# Minibinder variants against the repressor CsoR

The target was CsoR from Eubacteriales, a copper-sensing transcriptional repressor.

Target sequence: MNSDKQKALQTLKTCRGQVEAIIKMLEDERYCIDISNQIIAAQGLLKKANKLILTQHMHHCLKEAASNEVERDVKIEEVVGIVNKLIDK

Starting 66-residue minibinder: ESELERFFRFLLDNPEVSIDEAIEEVEKALRKTDPGSILAEFLRIILDRLRARRRERERERRRRSQ

Computed backbone of the complex, before any changes:
């Protein structure tokens, strides 16, 4: 597993632990603003993990397109598809 | 980090970017990239697709206002 995938995995494990903590805050009837702030922090962790996954995938597609003319068009379309998704949100 | 990687990170870091802004960023990246390189080829394909998407959005806008 490469460095970006390892970082994404660790980030997701951290997010899982944070979600577990948020559930406990709800069960303990903690102040709602404190709970909301922890939810926002968890969203940031998911965004970080998604950035790592998409960046690694884009690097892979570029490597494949550069080294394999047969797969070049397919890999370019995958990158274009990601770009379109990011713009059309 | 290549210009294509920089463009991709720009999109990830700026979720509110418009299609016009994305086109400008690709045009900037192309100006910084060797025109004969495979990176320039990728950037030109992305640019063509963004310009096509912009034209499609303009046609949709005109239909709605009619």
């Amino acid at each position: 597993m490469n460095s970006d995938k390892q970082k994404a995995l660790q980030t997701l494990k951290t997010c899982r632990g944070q979600v577990e903590a948020i559930i406990k805050m709800l069960e303990d009837e903690r102040y709602c603003i404190d709970i909301s702030n922890q939810i926002i922090a968890a969203q940031g962790l998911l965004k970080k993990a998604n950035k790592l996954i998409l960046t690694q995938h884009m690097h892979h597609c570029l490597k494949e397109a550069a080294s394999n003319e047969v797969e070049r068009d397919v890999k370019i379309e995958e990158v274009v598809g990601i770009v379109n998704k990011l713009i059309d949100k | 980090e290549s210009e294509l990687e920089r463009f991709f990170r720009f999109l990830l870091d700026n979720p509110e970017v418009s299609i016009d802004e994305a086109i400008e960023e690709v045009e900037k990246a192309l100006r910084k990239t060797d025109p004969g390189s495979i990176l320039a080829e990728f950037l030109r394909i992305i640019l063509d697709r963004l310009r096509a998407r912009r034209r499609e959005r303009e046609r949709e806008r005109r239909r709605r206002s009619q």

The site ran along the target's helices from Lys51 to Leu86 and into the loop from Ile87 to Lys89, mixing hydrophobic and charged side chains. The binder faced it mainly with helices 1 and 3. All structures and binding effects here were computed, and only experiments could confirm them. Each variant was compared with the parent, the best design up to that point.

## Ala22Leu

Ala22Leu left predicted affinity about level. In binder helix 2, alanine had rested against target Ile87, whereas the larger leucine only grazed it. Nearby, binder Arg57 lost its salt bridge to target Asp88. Alanine stayed.

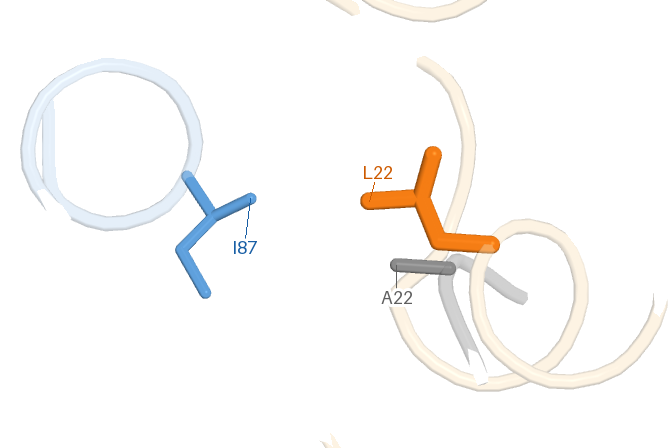
Ala22Leu beside target Ile87, with the old side chain gray, the new one orange and target residues blue. Throughout, dashed lines are the polar contacts of just the one model drawn; the text follows the consensus of the predictions, so the two can differ.

## Phe8Met

Predicted binding was essentially unchanged by Phe8Met. The helix 1 phenylalanine had contacted target Leu54, Met58, Ile82 and Leu86; methionine kept Met58 and Ile82 and traded the leucines for Val83. A flexible hydrophobic chain could apparently replace the ring, but the substitution was not kept.

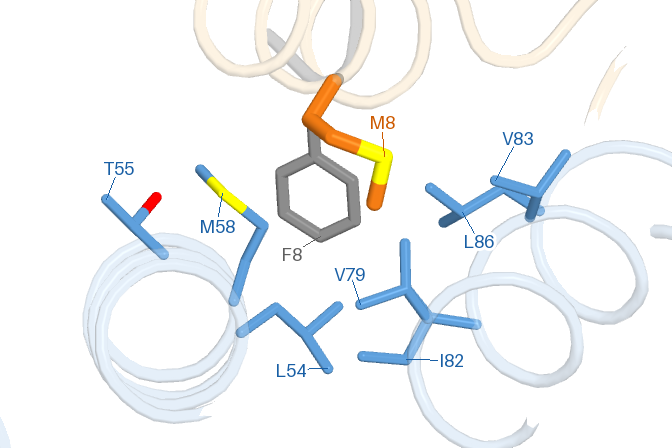
Phe8Met among target Leu54, Met58, Ile82, Val83 and Leu86.

## Ile46Glu

Ile46Glu made a poorer predicted binder. Isoleucine in helix 3 had sat against target Val83, and the variant could not be placed reliably on the target. Burying a carboxylate against a nonpolar surface was probably too costly.

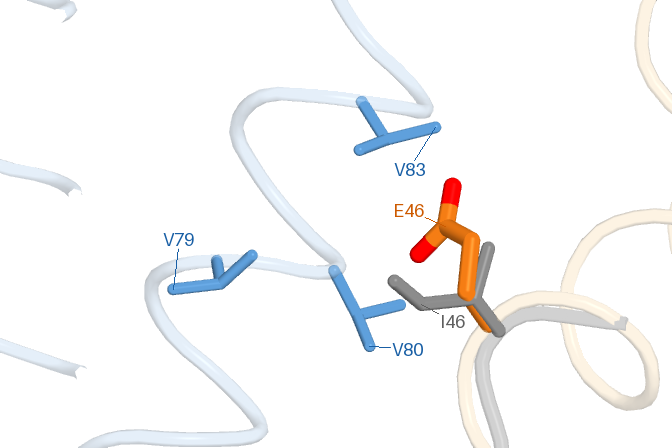
Ile46Glu laid onto the parent's pose, near target Val79, Val80 and Val83.

## Leu4Val/Leu12Met/Asp13Ser/Phe42Leu

Predicted affinity fell with Leu4Val/Leu12Met/Asp13Ser/Phe42Leu. In the parent's helix 1, Leu4 contacted target Leu62, Leu12 contacted Lys51 and Leu86, and Asp13 paired with Lys51. Phe42 in helix 3 covered target Leu62, Ala65 and Ile76. The variant's binding mode was uncertain, and smaller side chains or the missing charge could each have contributed.

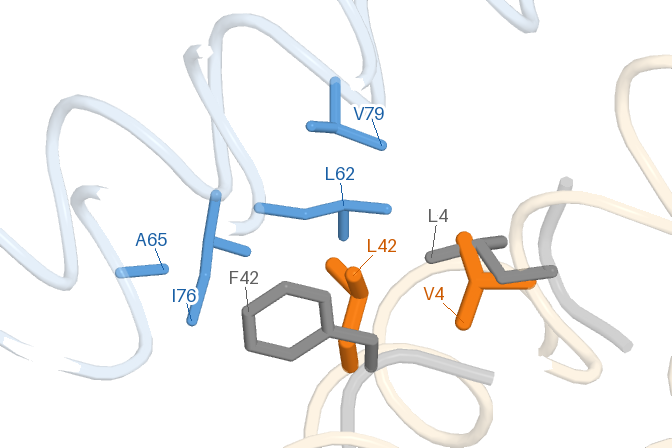
Phe42Leu and Leu4Val with target Leu62, Ala65, Ile76 and Val79.

## Arg9Gln

Arg9Gln was expected neither to help nor to hurt. This helix 1 arginine had no consistent target partner, and glutamine merely brushed target Thr55, suggesting a peripheral position. The parent was retained.

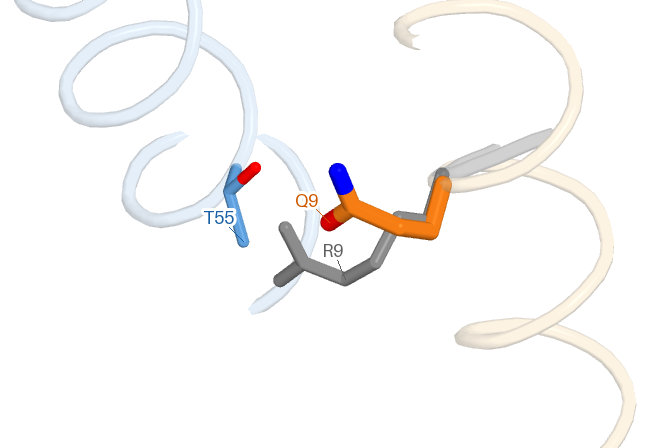
Arg9Gln next to target Thr55.

## Glu5Gln/Ile45Lys/Ile46Pro/Leu50Gly

The combination Glu5Gln/Ile45Lys/Ile46Pro/Leu50Gly lowered predicted affinity. Binder Glu5 had contacted target Met58 and His59, while Ile45, Ile46 and Leu50 met target Ile76, Val83 and Ile87, respectively. No dependable complex emerged. Proline and glycine may have destabilized helix 3, although their effects could not be separated from the rest.

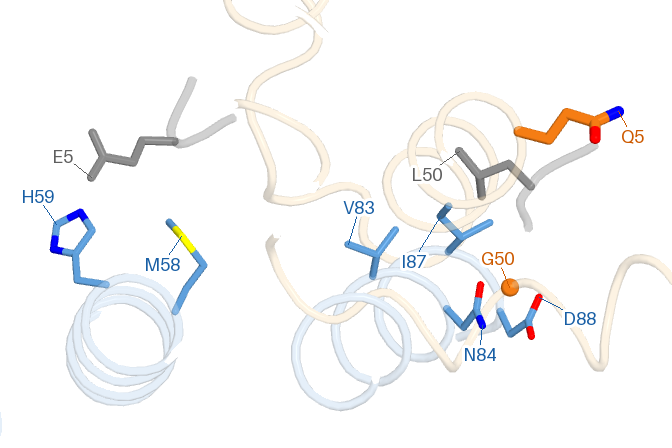
Glu5Gln and Leu50Gly laid onto the parent's pose, with target Met58, His59 and Ile87.

## Leu4Val/Phe8Leu/Arg9Pro/Pro15Lys

Leu4Val/Phe8Leu/Arg9Pro/Pro15Lys was expected to hurt binding. It shrank binder Leu4 and Phe8, which had covered hydrophobic target residues including Leu62 and Met58, and replaced the loop proline that touched target Lys89. The model did not settle on a placement. A proline within helix 1 was one plausible cause among several.

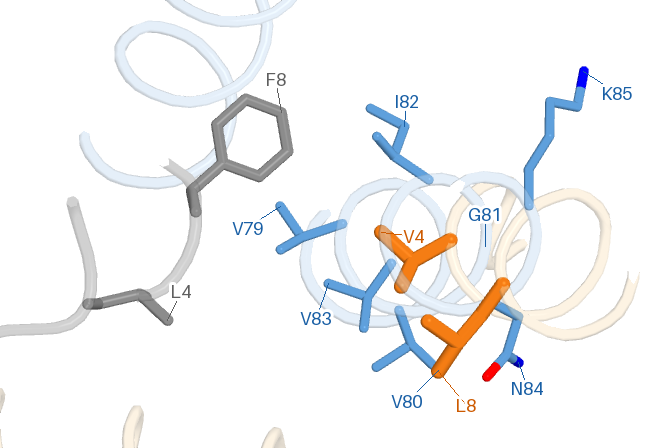
Phe8Leu and Leu4Val laid onto the parent's pose, with target residues Val79 through Lys85.

## Glu5Ala

With Glu5Ala, predicted affinity dropped. The helix 1 glutamate had lain against target Met58 and His59 and hydrogen-bonded to the histidine. Alanine has neither that reach nor a side-chain acceptor, which may explain why the variant's position on the target became unclear.

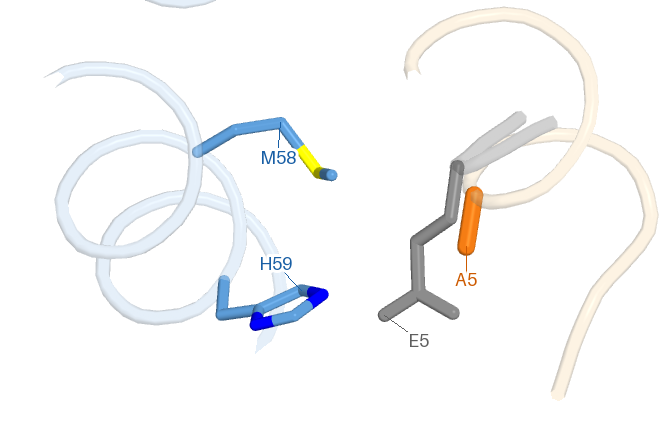
Glu5Ala opposite target Met58 and His59.

## Glu5Val

Glu5Val was a poorer predicted binder than the parent, with no trustworthy bound arrangement. Valine offered more nonpolar surface than alanine toward target Met58, but still no hydrogen bond to His59. Both results pointed to a need for glutamate's length and polar tip.

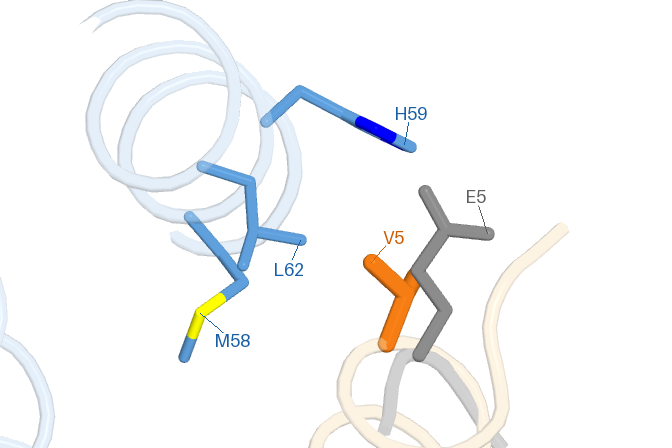
Glu5Val with target Met58, His59 and Leu62.

## Ile46Met

Ile46Met made no appreciable difference to predicted affinity. Methionine contacted target Val83 just as isoleucine had. Set beside the glutamate result, this suggested that nonpolar character mattered more here than exact shape. Isoleucine remained.

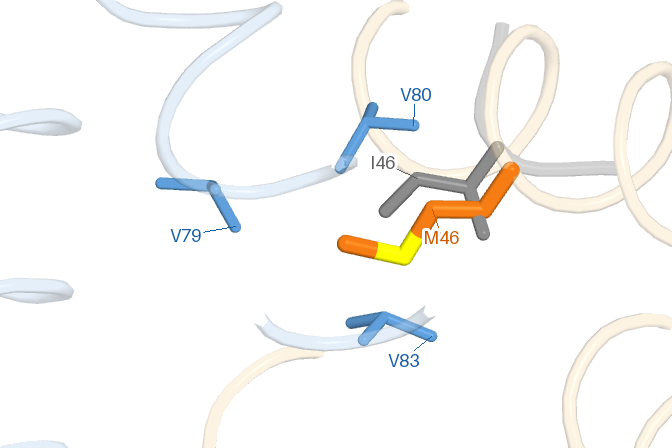
Ile46Met facing target Val79, Val80 and Val83.

## Arg53Lys

Predicted affinity rose with Arg53Lys. This helix 3 position kept its salt bridge to target Asp88, and lysine also leaned against Ile87. Farther away, binder Leu39 gained contact with target Leu62. The slimmer cation may have fitted the target's loop more closely while preserving the charge pair. This variant became the parent.

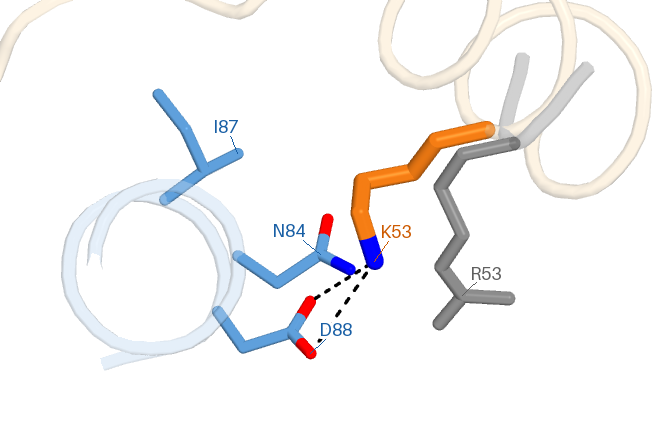
Arg53Lys beside target Asn84, Ile87 and Asp88.

## Phe7Leu

Phe7Leu caused a large fall in predicted affinity. The helix 1 ring had rested on target Val83, and with leucine the complex was no longer well defined. That contact alone hardly explained so large an effect; the ring may also have supported the binder's own helix packing.

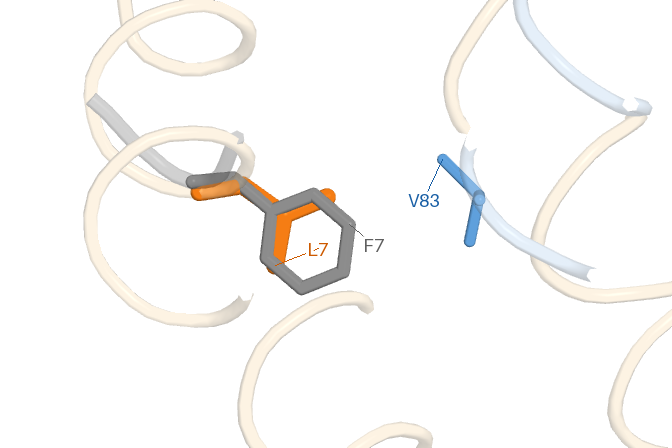
Phe7Leu near target Val83.

## Leu12Val/Ile38Leu/Glu41Met/Phe42Lys

Leu12Val/Ile38Leu/Glu41Met/Phe42Lys gave a much poorer predicted binder, whose placement was unresolved. Binder Leu12 had contacted target Lys51 and Leu86, Ile38 had met Ala65 and Arg72, and Glu41 had formed a salt bridge with Arg72. Binder Phe42 had occupied a patch of target Leu62, Ala65, Ile76 and Val79. Lysine seemed especially ill suited to that hydrophobic patch, but was not tested alone.

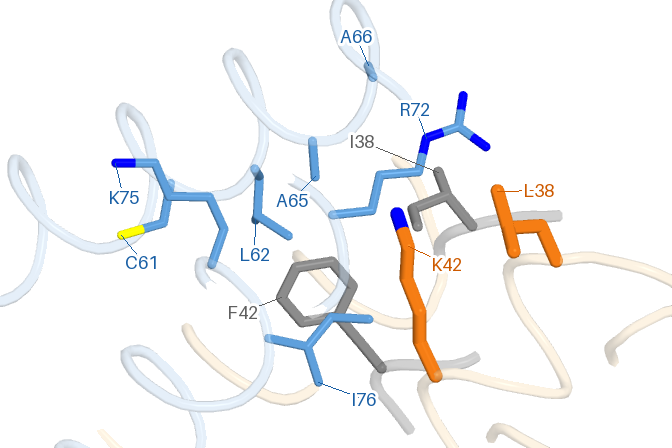
Phe42Lys and Ile38Leu with target Leu62, Ala65, Arg72 and Ile76.

## Leu12Gln

Predicted affinity fell sharply with Leu12Gln. Leucine in helix 1 had lain against target Lys51 and Leu86, while the glutamine variant had no reliable binding mode. A polar amide was probably a poor partner for the target's leucine and the hydrocarbon stem of its lysine.

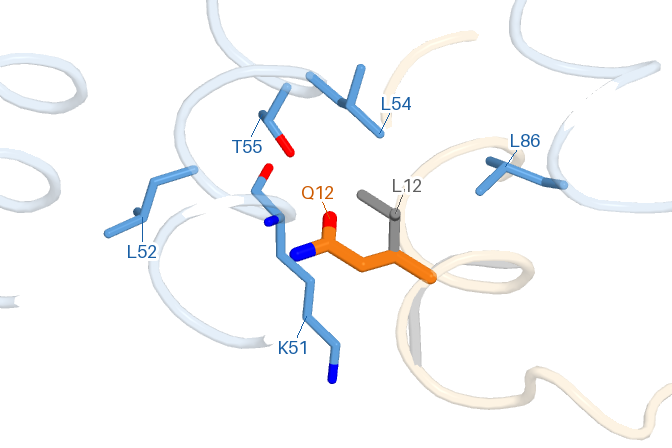
Leu12Gln laid onto the parent's pose, near target Lys51, Leu54 and Leu86.

## Leu12Phe

Leu12Phe was about as good a predicted binder as the parent. The ring preserved contact with target Lys51 and Leu86 and extended to Asn50 and Leu54. The position seemed to accept a larger hydrophobic group without rewarding it, and leucine was kept.

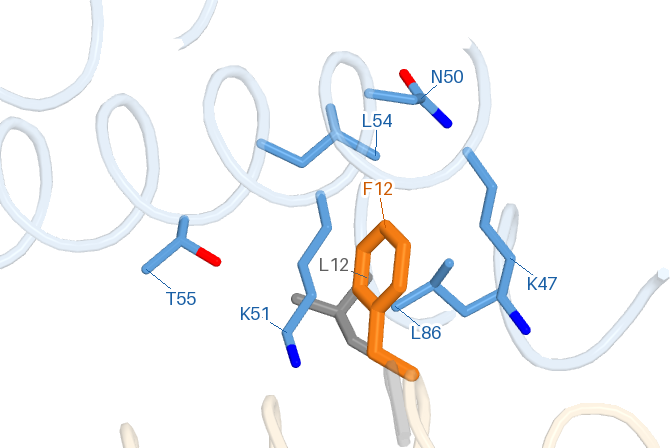
Leu12Phe among target Asn50, Lys51, Leu54 and Leu86.

## Ile45Asn

Ile45Asn raised predicted affinity substantially. Isoleucine in helix 3 had contacted target Ile76 and Val80, whereas asparagine touched only Ile76. Binder Ile46 now reached Val80 and Arg49 reached target Asn84, while Phe8 lost target Leu86. Removing the branched side chain may have let the helix seat better, though the contacts did not fully explain the gain. The substitution was carried forward.

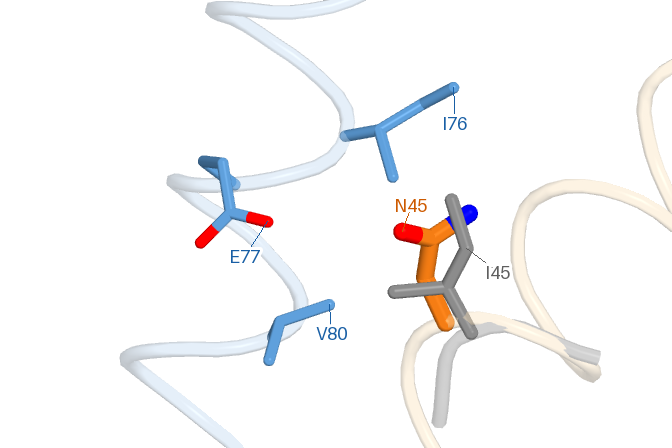
Ile45Asn with target Ile76, Glu77 and Val80.

## Leu11Val/Glu16Asp/Val17Ala/Ile38Leu

Leu11Val/Glu16Asp/Val17Ala/Ile38Leu was a better predicted binder. In helix 3, Leu38 kept isoleucine's contacts with target Ala65 and Arg72 and added Leu62 and Ala66. In helix 1, position 11 shifted from target Val83 and Leu86 to Leu86 and Ile87. In the binder's loop, position 16 still lacked a stable partner and position 17 remained marginal, while Pro15 lost a backbone hydrogen bond to target Lys89.

Broader packing by Leu38 was a plausible contributor, but it was never isolated and had also appeared in an earlier group that lowered predicted affinity. All four substitutions entered the parent.

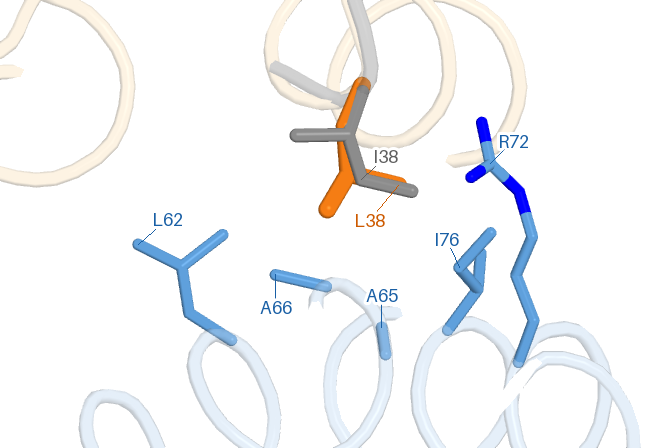
Ile38Leu against target Leu62, Ala65, Ala66, Arg72 and Ile76.

## Arg49Ala

Predicted affinity held steady with Arg49Ala. The helix 3 arginine had formed a salt bridge with target Glu77 and lain across Val80 and Asn84, which alanine only skimmed. The ion pair apparently contributed little net benefit, perhaps because water competed for both charges. Arginine was retained.

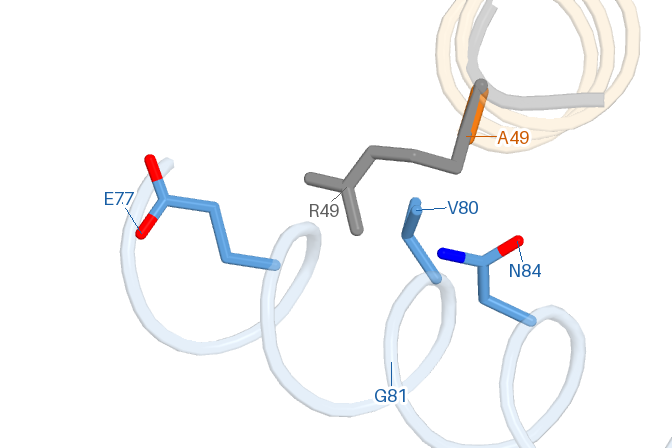
Arg49Ala opposite target Glu77, Val80 and Asn84.

## The final design and the target's preferences

The best design carried Leu11Val/Glu16Asp/Val17Ala/Ile38Leu/Ile45Asn/Arg53Lys. It was a far better predicted binder than the starting design, and its interface was modelled with confidence.

Final sequence: ESELERFFRFVLDNPDASIDEAIEEVEKALRKTDPGSLLAEFLRNILDRLRAKRRERERERRRRSQ

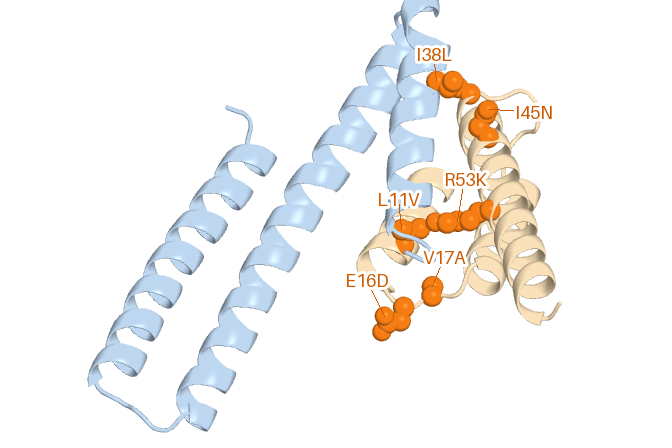
The final complex, with the target pale blue, the binder pale orange and side chains that differ from the start as orange spheres.

The predictions favored a hydrophobic center on the binder: phenylalanine at 7 and isoleucine or methionine at 46 against target Val83, phenylalanine or methionine at 8 against Met58 and Ile82, and leucine or phenylalanine at 12 beside Lys51. Binder Leu38 and Phe42 covered the patch around target Leu62 and Ala65, although their individual contributions remained unresolved.

Among polar residues, the predictions favored binder Glu5 for its hydrogen bond to target His59, asparagine over isoleucine at 45 beside Ile76, and lysine over arginine at 53, where it finally hydrogen-bonded to the backbone of target Asn84, Ile87 and Asp88. Binder Asp13, Glu41 and Arg57 paired with target Lys51, Arg72 and Asp88, but were not tested singly, and the salt bridge from binder Arg49 appeared dispensable.

The predictions argued against a short nonpolar residue at binder position 5, leucine at 7, a polar amide at 12 and a negative charge at 46. Helical proline or glycine and lysine at 42 were also suspect, though seen only in combinations. Extra bulk at 12 or 22 brought no predicted gain.